Interviewer: The target is a DUF3168 domain-containing protein: MNPTVPTIAECRAELQETLVWLLGDVYHDSLVDVRAYPPQTIQPASAWIELVGVEAGDNQDLPYGQARATWRVTITARPGMAIADATSMLDRVTQTALGLDVGGITVGEYTAISSDSLAAPLPATRITIRTIITRKAKK

The starting design is a 75-residue minibinder: MYTPEERERFERFRREFEIAKAVVRQFKGEDVGFSYDDLMFAMRVFRAFRKENPEASDADLAADVLRWLRERDAQ

Structure prediction before any mutation:
């Protein structure tokens, strides 16, 4: 048995599954949406995954054919939440992510999200996750 | 609210995630840190072993993964 290193697409799918599990019990809200990609509009509390970089040439401590991807996960409060409630929810997300108790993850990068669909900046937190992916093209 | 099918998939993922985490912890030792990659690698091995032995218990598969990791490392 020889498990392969995932592609970008495979890793994104695995990360989405991890996040759905990680966040699903925290919210208990059917409108919380864990997306593989940034949404066009934010109406419920949402989470989404972005690939922000791949380090192949500068990180030669990996076996041939591998690279390190950096992923950014953004988790937002629901539009219209009171600041105290939004902050409390994001604190629970951060605490839950800390409970993973694994390296390669940075949590608690709080920020605000702005878009044309929002009346005011929306409280959010970010999780950065580093993963190993294959450099090989899919056959 | 997730459908019953989605919730079942999430619960299965949760169980596999926790099993993989326990296996890696046993493999590396309680005081040794490990990464998300280490954990996901172990989970992929567990899933591959499950595919080969659909009826095996979680405990038996976890033991097989641990043995496989130790044997690979000893080379």
């Amino acid at each position: 048995m020889n498990p392969t290193v995932p592609t970008i697409a495979e890793c994104r799918a695995e990360l989405q599954e991890t996040l759905v599990w990680l966040l699903g019990d925290v919210y208990h809200d059917s409108l919380v949406d864990v997306r593989a990609y940034p949404p066009q509009t934010i109406q419920p509390a949402s989470a989404w995954i972005e690939l922000v970089g791949v380090e192949a040439g500068d990180n030669q401590d990996l076996p041939y054919g591998q690279a390190r991807a950096t992923w950014r996960v953004t988790i937002t409060a629901r539009p219209g939440m009171a600041i105290a409630d939004a902050t409390s929810m994001l604190d629970r997300v951060t605490q839950t992510a800390l409970g993973l108790d694994v390296g390669g993850i940075t949590v608690g990068e709080y920020t605000a999200i702005s878009s044309d669909s929002l009346a005011a900046p929306l409280p959010a937190t970010r999780i950065t996750i580093r993963t190993i992916i294959t450099r090989k093209a899919k056959k | 609210m997730y459908t019953p099918e989605e919730r079942e998939r999430f619960e299965r993922f949760r169980r596999e995630f926790e099993i993989a985490k326990a296996v890696v912890r046993q493999f590396k030792g309680e005081d040794v840190g490990f990464s998300y990659d280490d954990l996901m690698f172990a989970m992929r091995v567990f899933r591959a072993f499950r595919k080969e032995n659909p009826e095996a218990s979680d405990a038996d598969l976890a033991a097989d993964v641990l043995r496989w990791l130790r044997e690979r490392d000893a080379q």

Designer: All structures and outcomes here are computed predictions, not measurements.

Interviewer: The first trial is R14->W + F34->A. Binder R14 rests against target W21, while F34 touches target V102 and forms a backbone hydrogen bond with G103. What happens?

Designer: The design ranks worse than the start. W14 still meets W21, and A34 keeps the backbone bond but leaves V102 to binder L39. Binder F17 also loses contact with W21. The bulky tryptophan may disturb that patch, though its effect can't be separated from the alanine's.

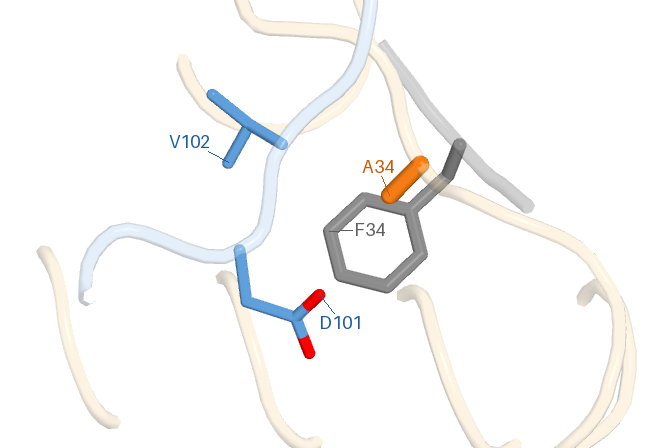
F34->A near target D101 and V102, with the old side chain gray, the new one orange and target residues blue. The close-ups each come from a single predicted structure, whose polar contacts are dashed; only those that persist from model to model count as bonds in the text.

Interviewer: What about Y2->I + M40->Y + R44->L? Binder Y2 touches target V20. On helix 2, M40 meets target E14, and R44 forms a salt bridge with that glutamate while touching target P6.

Designer: Predicted binding is far weaker, and the binder can't be placed reliably, so there are no new contacts to read. Leucine cannot form a salt bridge, and tyrosine may crowd E14, but both explanations are inferences.

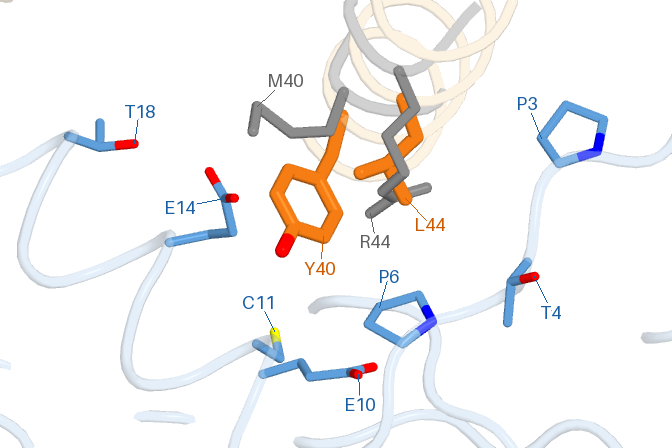
M40->Y + R44->L, with target residues including P6, E14 and T18.

Interviewer: Next is F10->V, on helix 1, where the phenylalanine lies against target V20.

Designer: This ranks better and becomes the running best. V10 contacts target W21 instead, and binder Y2 gains a hydrogen bond to the backbone of V20. The smaller hydrophobic side chain may let this end of the binder settle more comfortably.

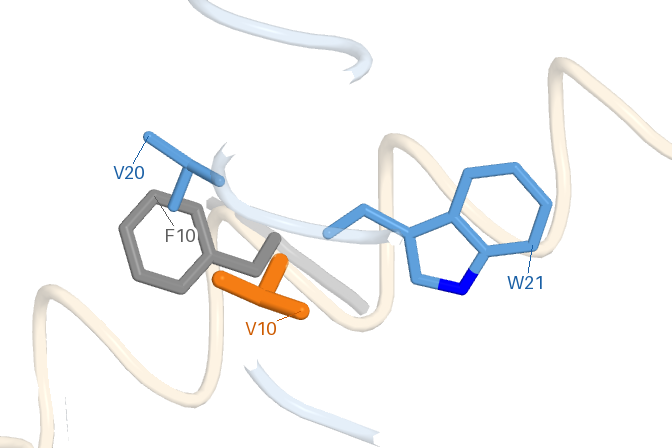
F10->V beside target V20 and W21.

Interviewer: How does F13->E + F34->Y fare? Binder F13 spans target E17, T18 and W21, and loop residue F34 has its V102 and G103 contacts.

Designer: It underperforms the running best in silico. Y34 preserves both contacts, but E13 touches only E17, bringing negative charges together. Binder K21 loses its hydrogen bond to target L100, and binder Y36 parts from target I105. Trading aromatic packing for repulsion is the likelier cause, although the mutations come as a pair.

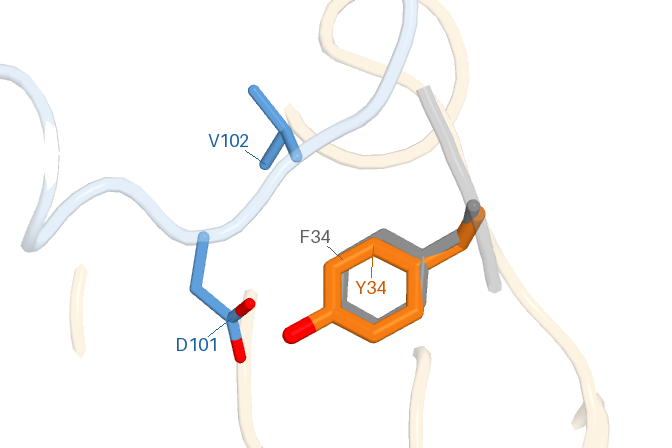
F34->Y next to target D101 and V102.

Interviewer: And M40->I alone, replacing the methionine that sits against target E14?

Designer: It ranks far worse. I40 only grazes target E14 and T18, and a new contact between binder V10 and target V20 doesn't compensate. Both side chains are hydrophobic, so shape probably matters: methionine is long and flexible, whereas isoleucine branches near the backbone and has less reach.

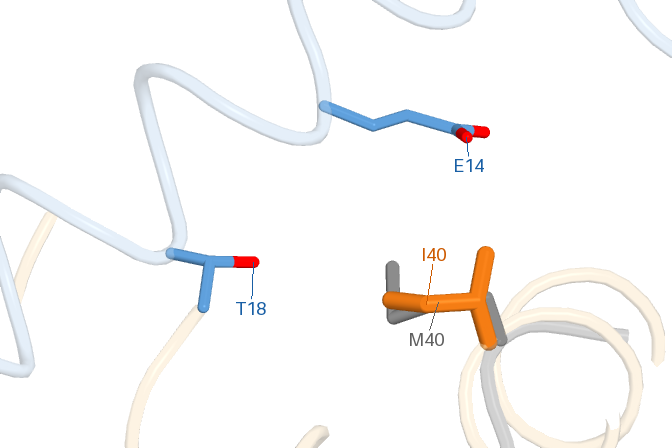
M40->I with target E14 and T18.

Interviewer: Take D37->L + V45->F, both on helix 2. D37 touches target T131 and I132 and hydrogen-bonds to the latter's backbone. V45 meets target M1 and P3.

Designer: Modelled binding is much weaker, with no trustworthy arrangement of the complex. Leucine may suit a site beside polar backbone poorly, or phenylalanine may be too large, but there are no contacts to settle it.

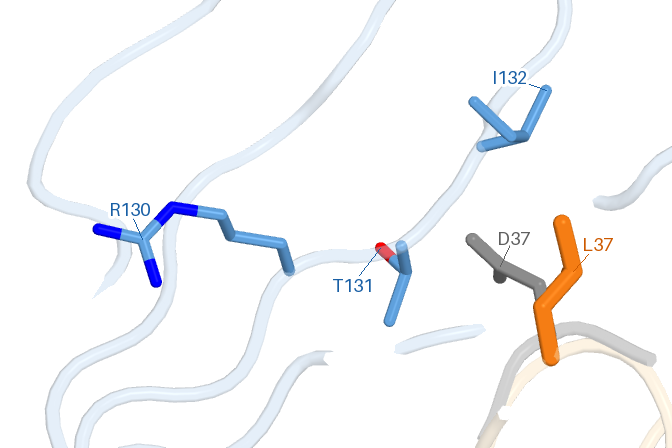
D37->L alongside target R130, T131 and I132.

Interviewer: On helix 3, W68 touches target M1 and P3. What does W68->Y do?

Designer: The ranking is about the same, so tryptophan stays. Y68 keeps the contact with target M1 and loses P3, which suggests that this P3 contact contributes little.

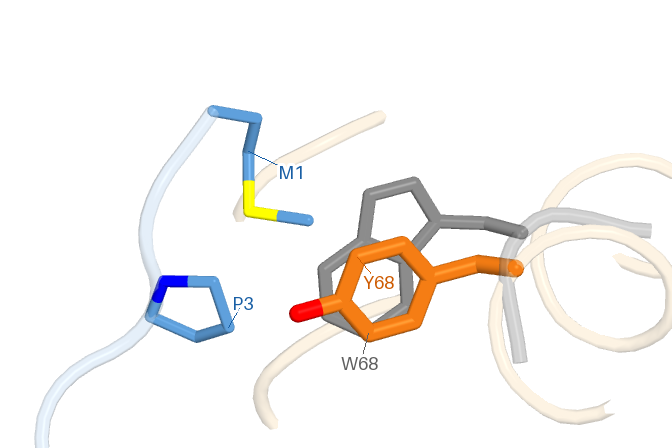
W68->Y near target M1 and P3.

Interviewer: Binder V45 touches those same target residues. What about V45->I?

Designer: Predicted binding is essentially unchanged, and valine remains. I45 just brushes target T4. Binder A48 and F49 lose target M1, and W68 loses P3, while binder F41 and R44 pick up T4 and S35 picks up target G103. The gains may offset the losses.

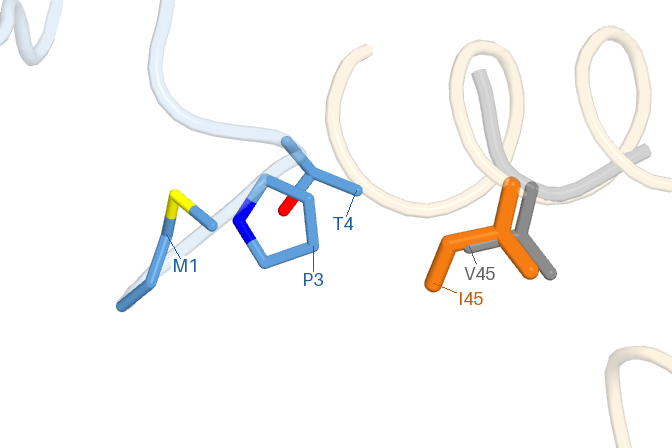
V45->I with target M1, P3 and T4.

Interviewer: Then comes Y2->R + F41->L. In the opening loop, Y2 hydrogen-bonds to the backbone of target V20 and touches G24 and L31. On helix 2, F41 meets target P3.

Designer: The pair outperforms the running best in silico, and both mutations carry forward. R2 keeps the V20 bond and G24 contact, while L41 has no consistent partner. The contacts don't explain the gain, though arginine's positive charge may suit nearby target D29.

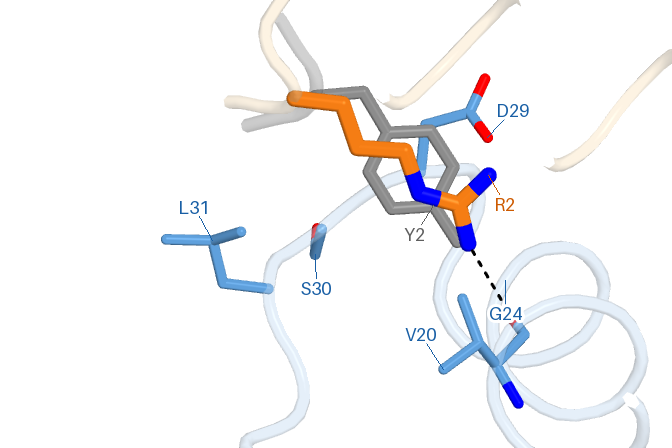
Y2->R among target V20, G24, D29, S30 and L31.

Interviewer: The binder's own M1 only skims target L31. How does M1->V compare?

Designer: It ranks about level and isn't kept. V1 skims L31 too, and binder A48 loses target M1. So marginal a position probably has little to offer either side chain.

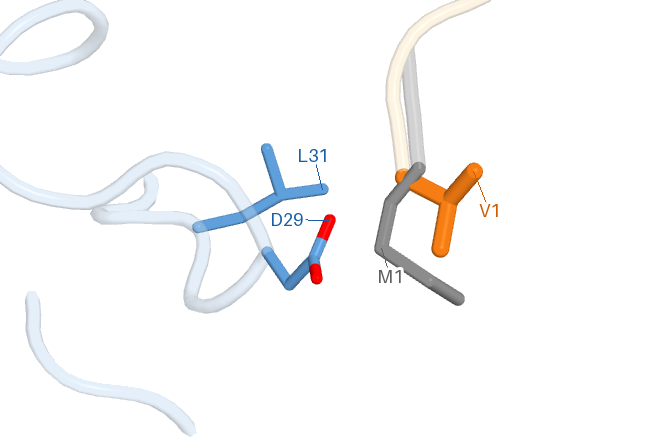
Binder M1->V near target D29 and L31.

Interviewer: Consider R14->F + R25->F + E52->D. On helix 1, R14 touches target W21 and R25 forms a salt bridge with target D101. On helix 2, E52 scarcely reaches target M1.

Designer: Predicted binding is far weaker. F14 still meets W21, but neither F25 nor D52 holds a stable contact. Removing two positive charges may be costly against this acidic target, although no single mutation can be blamed.

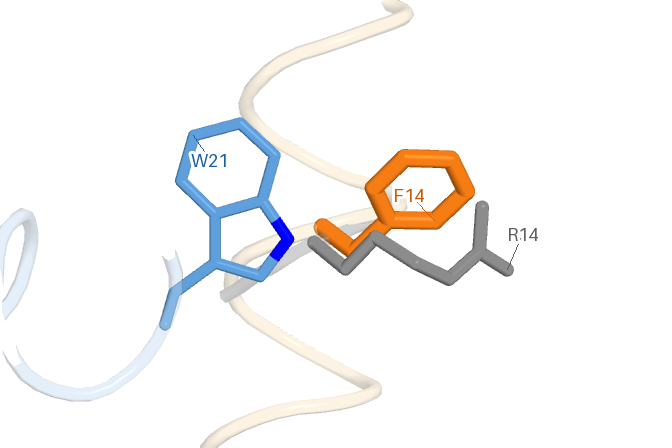
R14->F beside target W21.

Interviewer: What happens with L39->K, where the helix 2 leucine lightly touches target V102?

Designer: That one ranks worse. K39 hydrogen-bonds to the backbone of target G99 and L100, and binder Y36 gains contacts with target D101. However, binder F34 and Y36 both lose their backbone bonds to target G103, and F34 leaves V102. The lysine's new bonds seem to come at the expense of a more valuable backbone pairing.

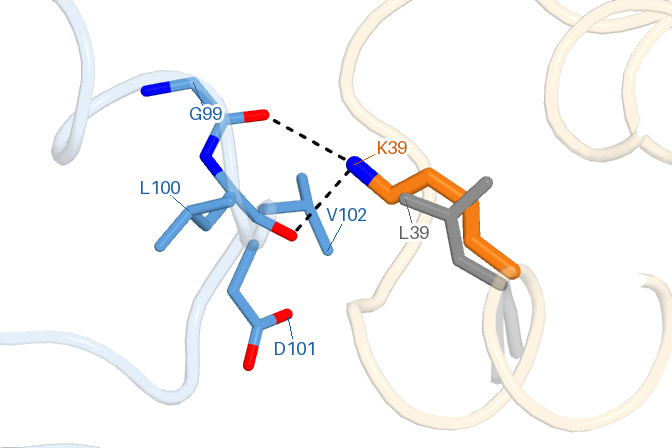
L39->K with target G99, L100, D101 and V102.

Interviewer: And F49->I, on helix 2, where the ring rests against target M1?

Designer: There is little change in ranking, so F49 stays. Isoleucine reaches the same methionine, suggesting that a hydrophobic side chain serves here without being aromatic.

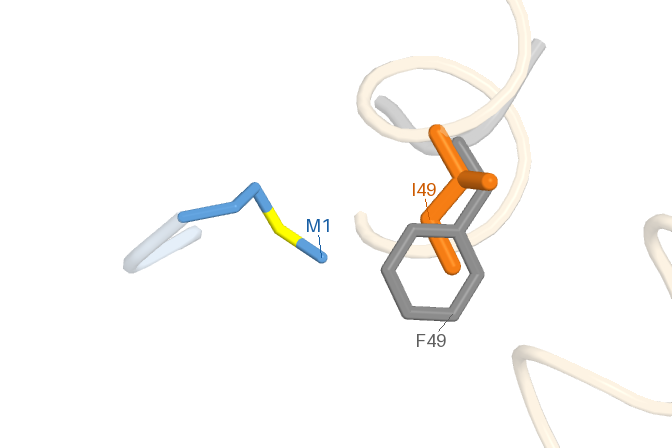
F49->I next to target M1.

Interviewer: Next is F34->I + S35->T + D37->S, around the start of helix 2. F34 touches target V102 and bonds to G103, which S35 also contacts. D37 lies against target T131 and I132, bonding to the I132 backbone.

Designer: Predicted binding is stronger, and all three join the running best. I34 keeps the backbone bond without the V102 contact, T35 still meets G103, and S37 only brushes target R130 through I132. Farther away, binder R2 gains contact with target D29. Local contacts thin out, so they don't explain the result. The branched residues might steady the loop, or removing aspartate's charge might help.

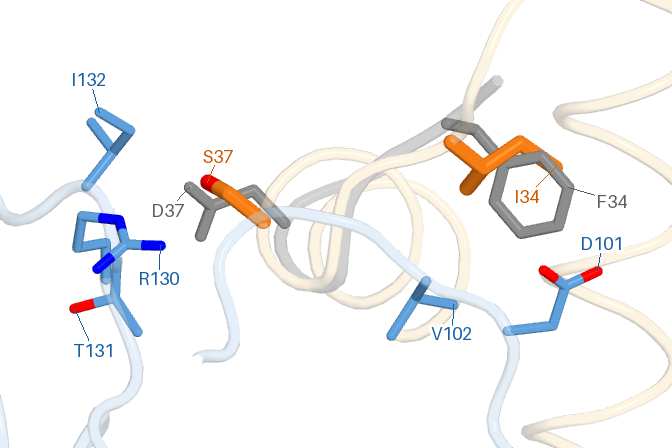
F34->I + D37->S with target D101, V102, R130, T131 and I132.

Interviewer: How about R2->L + F17->M? R2 now has a salt bridge with target D29 as well as its V20 bond. On helix 1, F17 touches target W21 and L100.

Designer: In silico, it underperforms. L2 makes no lasting contact, and M17 keeps W21 but loses L100, while binder L39 gains target V102. Losing arginine's polar interactions or the ring's reach to L100 could each account for the drop.

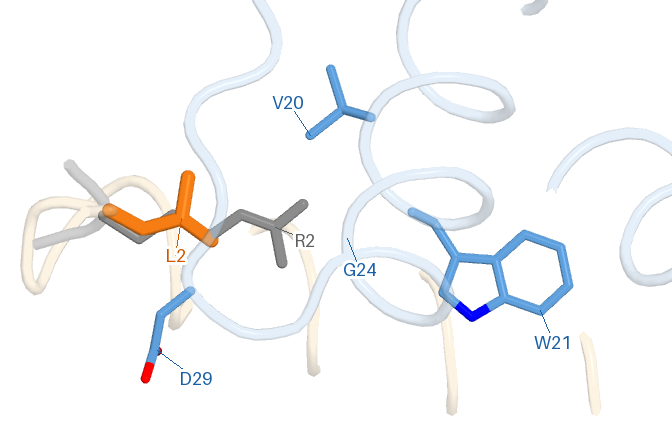
R2->L near target V20, W21, G24 and D29.

Interviewer: What does F17->I + T35->N give? F17 spans target W21 and L100, and T35 sits against target G103.

Designer: It ranks far worse. I17 touches only W21, N35 still meets G103, and binder R2 loses its contact and salt bridge with target D29. Both replacements of F17 give up L100, which hints that the ring matters, but neither appears alone.

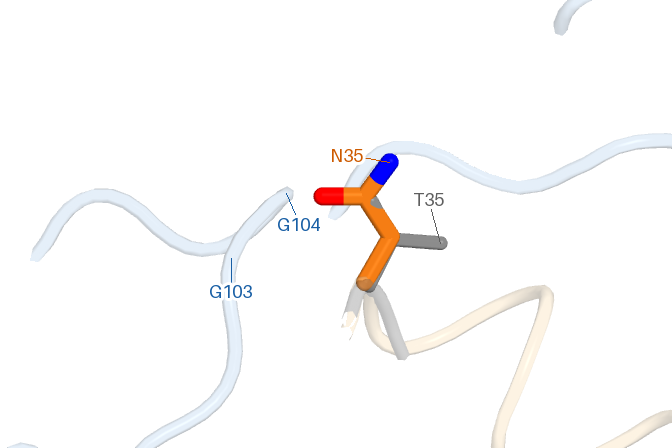
T35->N beside target G103 and G104.

Interviewer: Then there is R2->Y + V45->T. R2 engages target V20 and D29, while V45 now only grazes target M1 and T4.

Designer: Computed binding is weaker. Y2 keeps the V20 bond and touches target G24, but has no salt bridge. Binder T45 and W68 meet target P3, while L41 and W68 lose T4 and A48 loses target M1. Either the missing charge or that rearrangement could be responsible.

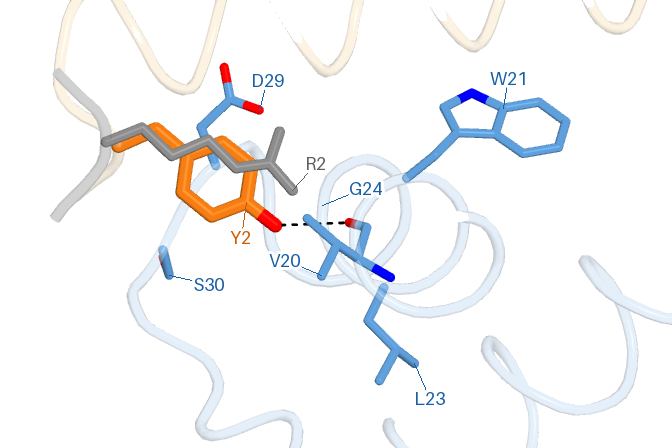
R2->Y with target residues including V20, G24 and D29.

Interviewer: What of M1->G + R25->K + W68->Y? Binder M1 skims target L31, R25 pairs with target D101, and W68 touches target T4.

Designer: It roughly ties with the running best, which stays as it is. G1 brushes target D29, Y68 keeps T4, and K25 has no regular partner. The D101 salt bridge therefore looks dispensable, unless the other mutations mask its loss.

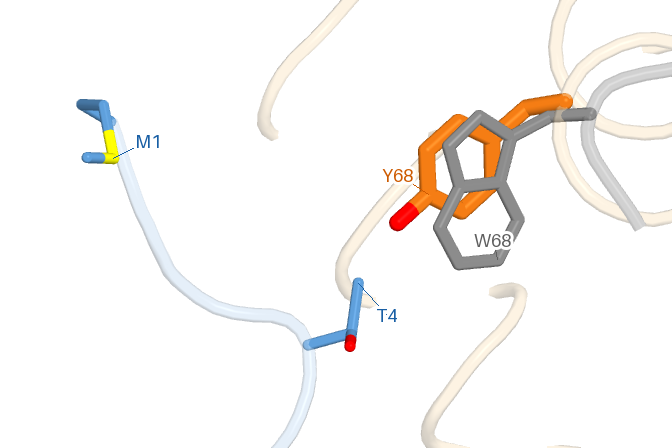
W68->Y near target M1 and T4.

Interviewer: And R2->Y + W68->Y, starting from R2's links to target V20 and D29 and W68's contact with target T4?

Designer: This combination ranks worse. Y2 bonds to V20 and touches target G24 and L31, without the D29 salt bridge. Y68 meets target M1 and T4. Since W68->Y alone is about neutral in an earlier design, losing the arginine is the likely cause.

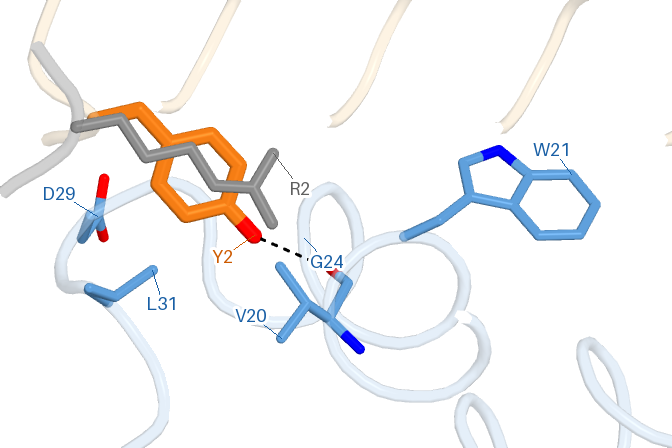
R2->Y among target V20, W21, G24, D29 and L31.

Interviewer: Which design comes out best overall?

Designer: The one carrying Y2->R + F10->V + F34->I + S35->T + D37->S + F41->L. It ranks far better than the start, and its interface is predicted with confidence.

Its sequence is: MRTPEERERVERFRREFEIAKAVVRQFKGEDVGITYSDLMLAMRVFRAFRKENPEASDADLAADVLRWLRERDAQ

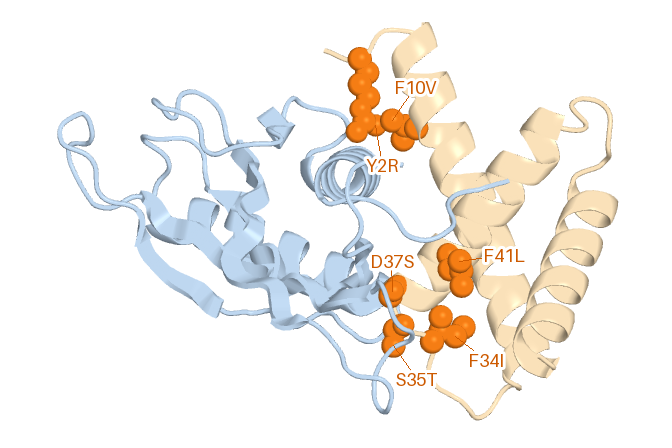
The whole final complex, with the target pale blue, the binder pale orange and side chains that differ from the start as orange spheres.

Interviewer: So what does this target want from a binder?

Designer: The predictions favor surrounding target W21 with a small hydrophobic residue at binder position 10, aromatic rings at 13 and 17, and arginine at 14. Of these, only the valine's benefit is isolated. They also favor positive charges facing the target's acids: binder R2 and R7 at D29, R44 at E14, and R47 at E17. The evidence is best for R2, while R7 and R47 are never varied.

Binder position 40 appears to need methionine's flexible reach. The backbones of residues 34 and 36 should stay paired with target G103, with the ring of Y36, also never varied, nestled among target L15, T18, I105, I129 and T131. Binder I34, T35 and S37 are favored as a group, and positions 1, 45, 49 and 68 tolerate modest substitutions.

The predictions argue against isoleucine at 40 and against a lysine at 39 that displaces the backbone pairing. Less directly, they also discourage a negative charge facing target E17, and hydrophobic replacements for the interface arginines.